A lysine on one strand of the DUF1573 domain-containing protein from Hoylesella stood out at the site studied here: in the starting model, both its side chain and its backbone met a helical minibinder of 90 residues.

Target sequence: MSCGRGQKPVANAQTTVKFYMTDHDFGTYAERESKTCSFVFRNEGSKPLVISRAEADCGCTTVAFPKRPIAPGKKDSLIITYDGNGFTPGAYRKWITVQTNGADTAIMLTIRGRYEPID

Starting binder sequence: SAYLSPEEREKERRDIAAYRRMAALMESGKTMDEVLEELPGDQVIVFTEFNNLSTEREQEEYIAKVENPELRKAMEEFYRAYKKVLEREQ

That lysine, K75, took hydrogen bonds from the backbone of binder residues L36, E37 and L39, around the end of helix 2. The binder's helix 3 ran across the target from Y20, M21 and V40 to H24, C37 and S38. Binding was never measured; all structures and effects described here were computed predictions. Each variant was compared with its parent sequence, the best design at that point, and every edit was to the binder.

## Variant 1: E49→M

With E49→M, predicted binding was much weaker. The glutamate, on helix 3, had rested against target M21. Methionine might seem a natural partner for that nonpolar side chain, but the variant could not be placed reliably on the target, and the contacts did not explain why.

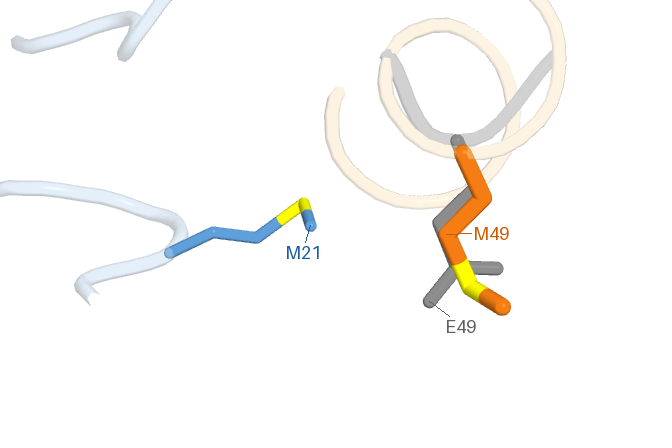
E49→M overlaid on the parent's pose near target M21, with the old side chain in gray, the new in orange and the target in blue. Dashes in these pictures mark polar contacts in a single prediction; only those that persist from model to model count as bonds in the text.

## Variant 2: I45→S

I45→S was predicted to be harmful. On helix 3, isoleucine had covered target Y20 and M21. Serine still touched M21 and formed a hydrogen bond to the Y20 backbone, while binder L36 reached target V40. These gains apparently did not repay the lost nonpolar packing.

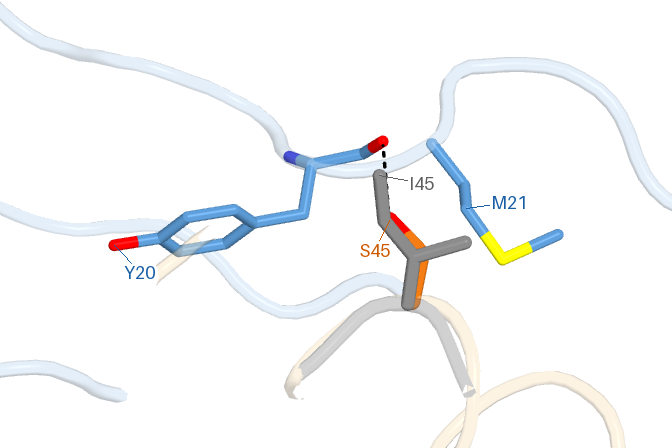
I45→S beside target Y20 and M21.

## Variant 3: E37→Y and N52→Q

Together, E37→Y and N52→Q greatly weakened predicted binding. Binder E37 had lain along target K74 and K75, while N52, on helix 3, touched target H24 and C37 and hydrogen-bonded to S38. Both replacements were larger, and no dependable binding mode emerged. The glutamine's share of the loss was not isolated.

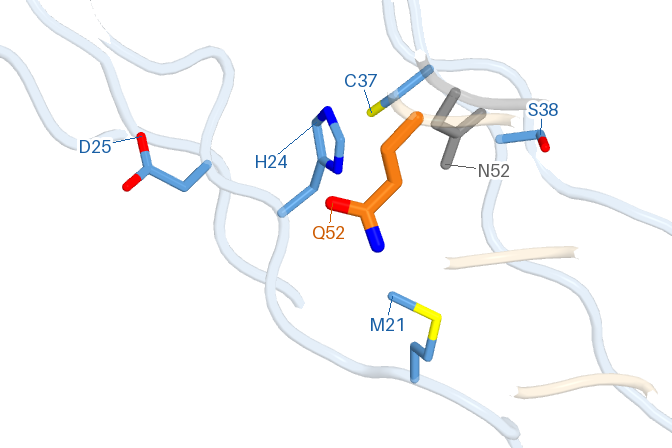
N52→Q overlaid on the parent's pose, near target H24, C37 and S38.

## Variant 4: V44→E and N52→H

Predicted binding was also far weaker with V44→E and N52→H. The first put a charge where valine, on helix 3, had nestled among target Y20, V40 and K75. The second replaced the amide bonded to target S38 with a ring. Either could have caused the binder's uncertain placement.

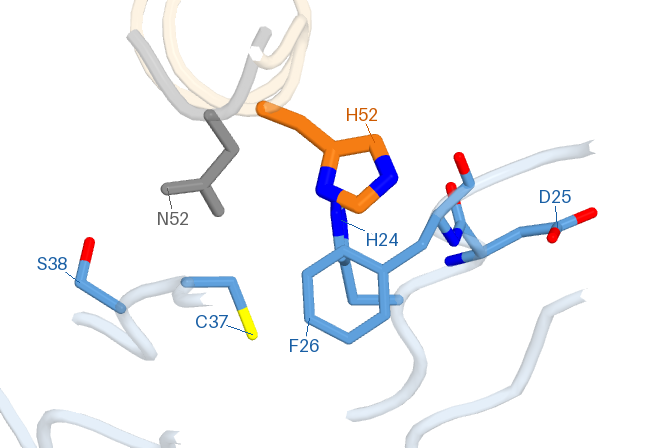
N52→H overlaid on the parent's pose, near target H24, C37 and S38.

## Variant 5: L36→A and V44→L

The pair L36→A and V44→L was predicted to be very harmful, leaving no convincing complex. Binder L36 had held target K75 through its backbone, as alanine could in principle. Lost bulk at position 36 or crowding of target Y20 and V40 by the new leucine were both plausible causes.

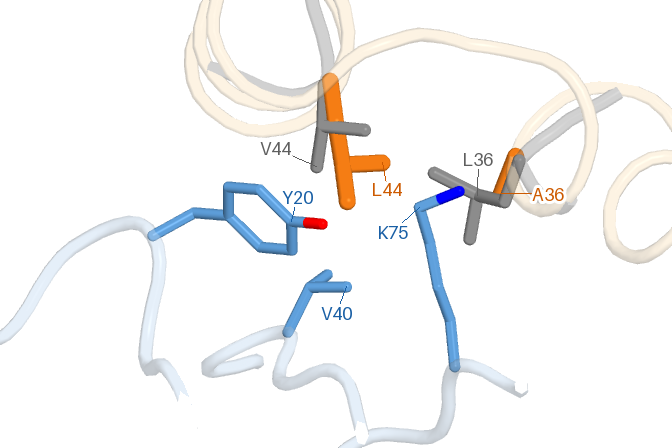
V44→L and L36→A overlaid on the parent's pose, with target Y20, V40 and K75.

## Variant 6: T48→I

T48→I made predicted binding much weaker. Threonine, on helix 3, had leaned on target M21. Isoleucine kept the branched shape but exchanged the hydroxyl for nonpolar bulk. The model gave no trustworthy arrangement from which to read a cause.

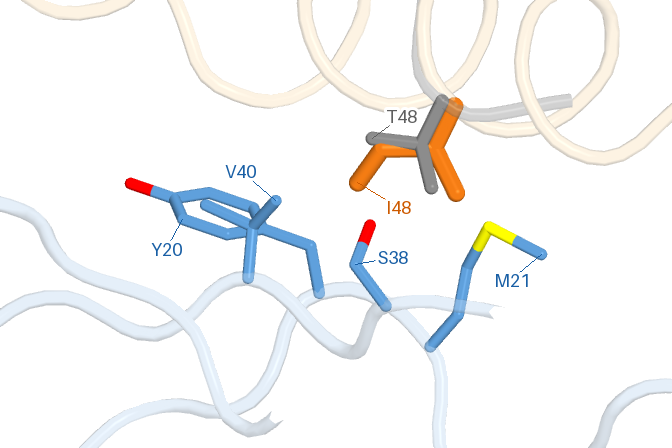
T48→I overlaid on the parent's pose, among target Y20, M21, S38 and V40.

## Variant 7: E37→Y

On its own, E37→Y was predicted to be strongly harmful. The glutamate side chain had hydrogen-bonded to the backbone of target K75, an approach that a bulky ring probably could not copy. The binder lost its defined position, so this edit alone could account for the outcome of variant 3.

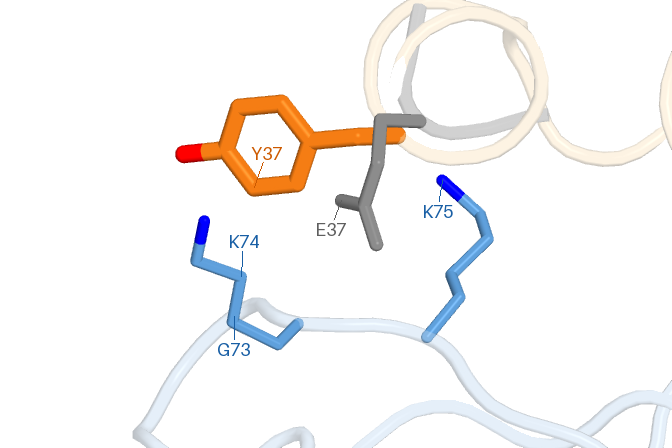
E37→Y beside target G73, K74 and K75.

## Variant 8: E37→T

E37→T likewise gave far weaker predicted binding and no reliable placement. Although polar, threonine is short and branched, and may have been unable to reach the backbone of target K75. It also suits a helix less well than glutamate.

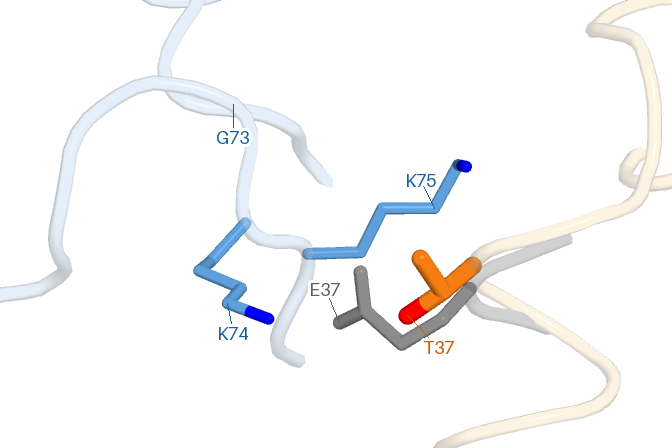
E37→T beside target G73, K74 and K75.

## Variant 9: E49→A

Predicted binding became much weaker with E49→A. Trimming away the side chain that had touched target M21 left the docking uncertain. As both long and short nonpolar replacements fared badly, this parent may have depended on glutamate's charge or polarity, although no charged partner on the target was evident.

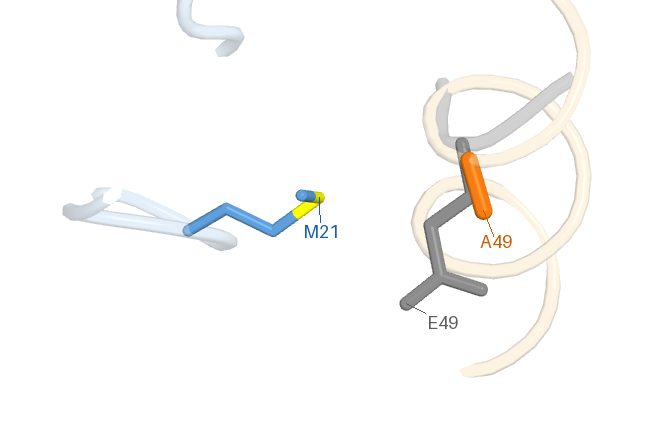
E49→A overlaid on the parent's pose, beside target M21.

## Variant 10: G41→Y and E49→D

Combining G41→Y with E49→D was predicted to be highly harmful. Glycine, early in helix 3, had only grazed target Y20, and tyrosine added considerable bulk there. Aspartate kept the charge at position 49 but shortened its reach toward target M21. No credible complex resulted, and the two effects could not be separated.

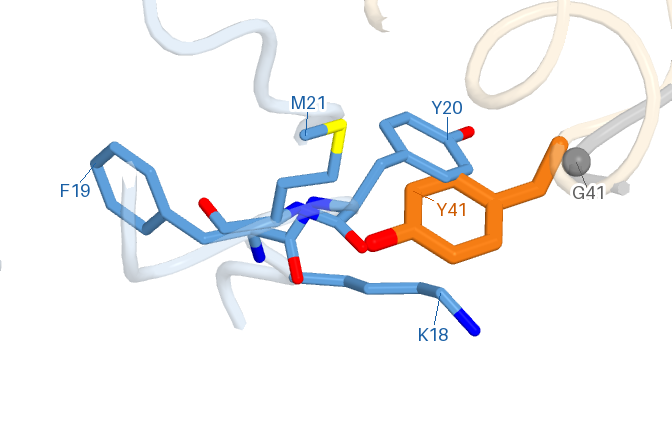
G41→Y overlaid on the parent's pose, near target K18, Y20 and M21.

## Variant 11: S54→Q

With S54→Q, predicted binding was stronger. From the loop after helix 3, serine had scarcely reached target K35. Glutamine lay against target F26 and K35 and hydrogen-bonded to the T36 backbone, suggesting that its length bridged a gap. Binder L36 also gained contact with target V40. This variant became the parent sequence.

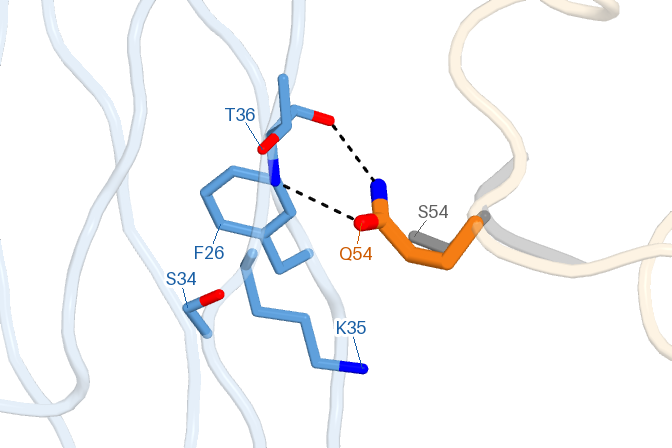
S54→Q with target F26, K35 and T36.

## Variant 12: G41→D and F47→Y

G41→D and F47→Y were jointly predicted to be helpful, and both were carried forward. Where glycine had offered little, aspartate formed salt bridges with target K18 and R42 and both touched and hydrogen-bonded to Y20, despite the nearby like charge of target E44. Binder L36 added packing against target K75. Neither residue at position 47 contacted the target steadily, so the aspartate was the likelier contributor, though no variant isolated it.

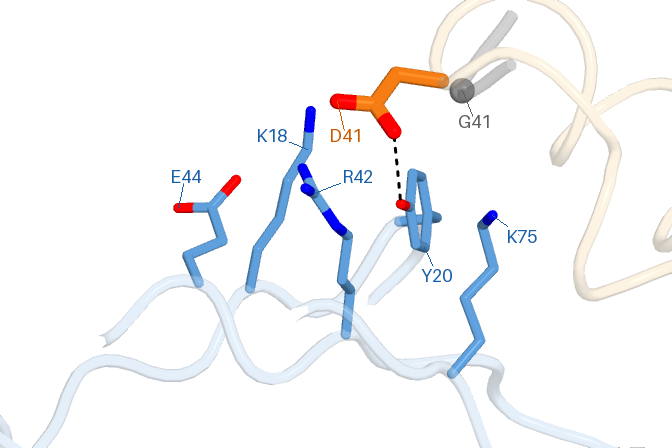
G41→D among target K18, Y20, R42 and E44.

## Variant 13: E37→Q

E37→Q strengthened predicted binding and joined the parent sequence. Glutamine preserved the hydrogen bonding with target K75, while its packing moved from target K74 to K75. Unlike tyrosine or threonine, it matches glutamate's length, which suggested that reach and hydrogen bonding mattered more than negative charge, even beside lysines.

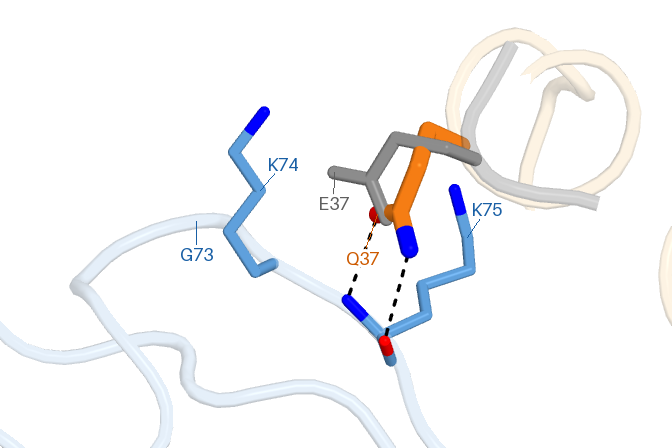
E37→Q beside target G73, K74 and K75.

## Variant 14: T48→I

Repeated in the current parent, T48→I was predicted to be harmless, with no clear gain, and was not kept. Isoleucine traded target M21 for Y20 and V40, while binder V44 lost its contact with V40. The contrast with variant 6 suggested that the intervening edits let the interface absorb this rearrangement.

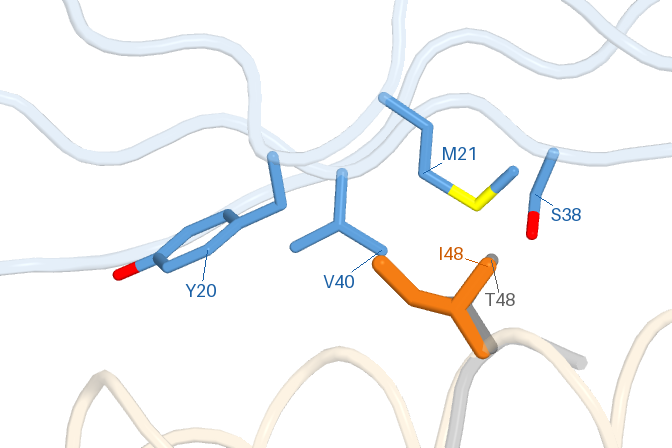
T48→I among target Y20, M21, S38 and V40.

## Variant 15: Q54→F

Predicted binding was weaker after Q54→F. The ring rested on target T36 but gave up glutamine's contacts with F26 and K35 and could not hydrogen-bond to the T36 backbone, the probable source of the loss. Elsewhere, binder Y47 met target V40, and binder R57 paired with target E33 while approaching the like charge of K35.

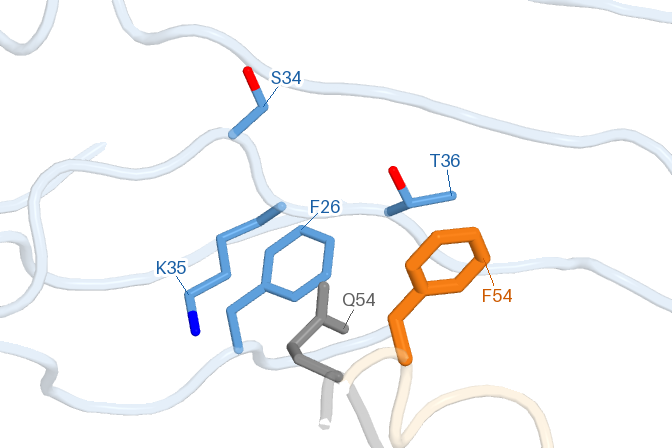
Q54→F with target F26, K35 and T36.

## Variant 16: D41→M and R57→H

D41→M with R57→H was predicted to be very harmful and left the binder's position unresolved. Methionine could not replace aspartate's salt bridge to target K18 or its hydrogen bond to Y20. Binder R57, on helix 4, had no persistent target contact, making position 41 the more likely, though unproven, cause.

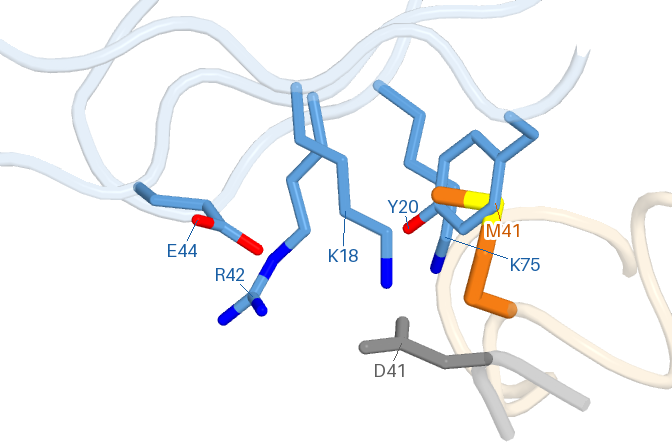
D41→M overlaid on the parent's pose, among target K18, Y20, R42 and E44.

## Variant 17: D33→Q and N52→T

D33→Q and N52→T together gave much weaker predicted binding. On helix 2, Q33 turned a glancing contact with target K75 into a hydrogen bond to its backbone. Threonine, however, kept only target C37, losing H24 and the bonds to S38, and binder Q54 exchanged its earlier interactions for simple packing on target T36. Disruption at this end of helix 3 seemingly outweighed the gain.

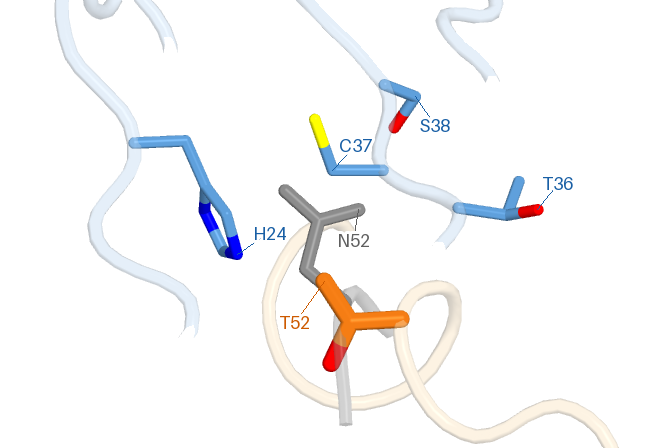
N52→T with target H24, T36, C37 and S38.

## Variant 18: L36→Q

L36→Q was predicted to be severely harmful. Yet glutamine retained leucine's contacts with target V40 and K75, and others appeared, including a salt bridge from binder E58 to target K35. The contacts therefore did not explain the result; one possibility was the cost of burying a polar amide against valine.

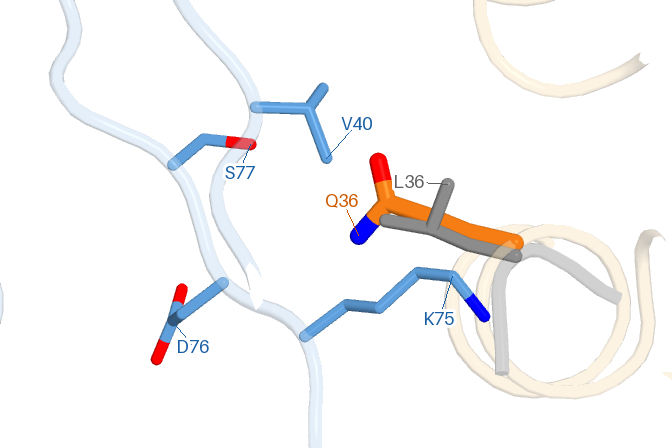
L36→Q near target V40, K75, D76 and S77.

## Variant 19: L36→F and R57→E

With L36→F and R57→E, predicted binding was far weaker. Phenylalanine kept leucine's contacts and extended to target D76, while position 57 still had no steady partner. Binder T48 gained target V40, but Q54 lost target F26. The larger ring may have shifted the binder, although the charge reversal could also have been responsible.

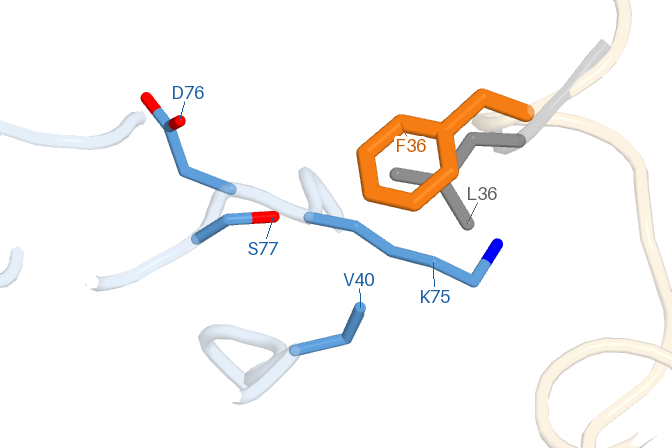
L36→F near target V40, K75, D76 and S77.

## The resulting design and the target's preferences

Variant 13 was the best overall. It carried E37→Q, G41→D, F47→Y and S54→Q, and its predicted binding was much stronger than that of the starting design, with a confidently modelled interface.

Final binder sequence: SAYLSPEEREKERRDIAAYRRMAALMESGKTMDEVLQELPDDQVIVYTEFNNLQTEREQEEYIAKVENPELRKAMEEFYRAYKKVLEREQ

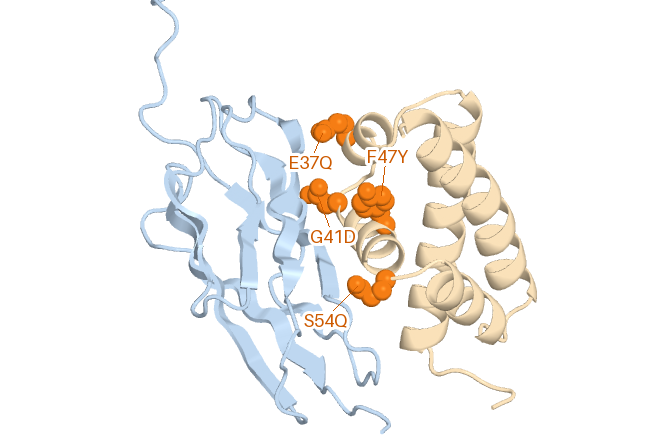
The whole final complex, with the target in pale blue, the binder in pale orange and the side chains that differ from the start as orange spheres.

The predictions favored a nonpolar center flanked by polar side chains of suitable length. In the center, binder L36, V44 and I45 covered target Y20, M21, V40 and K75, and medium-sized aliphatic residues appeared best suited, although V44 was only changed alongside other edits. Around them, the favored amides bonded to the target's backbone: glutamine at binder position 37 to K75, asparagine at 52 to S38, and glutamine at 54 to T36. Aspartate at 41 complemented target K18 and Y20, while the binder's backbone at 36, 37 and 39 held K75. The evidence for positions 41 and 52 also came only from paired edits.

The predictions disfavored the polar replacements tried at binder positions 36 and 45, aromatic rings at 37 and 54, and threonine at 37. They supported keeping glutamate at 49, though it made no steady contact in the final model, and threonine at 48, where isoleucine was tolerated only in the improved parent. Extra contacts alone did not ensure stronger predicted binding; the favored designs added polar interactions at the edges while preserving the nonpolar center.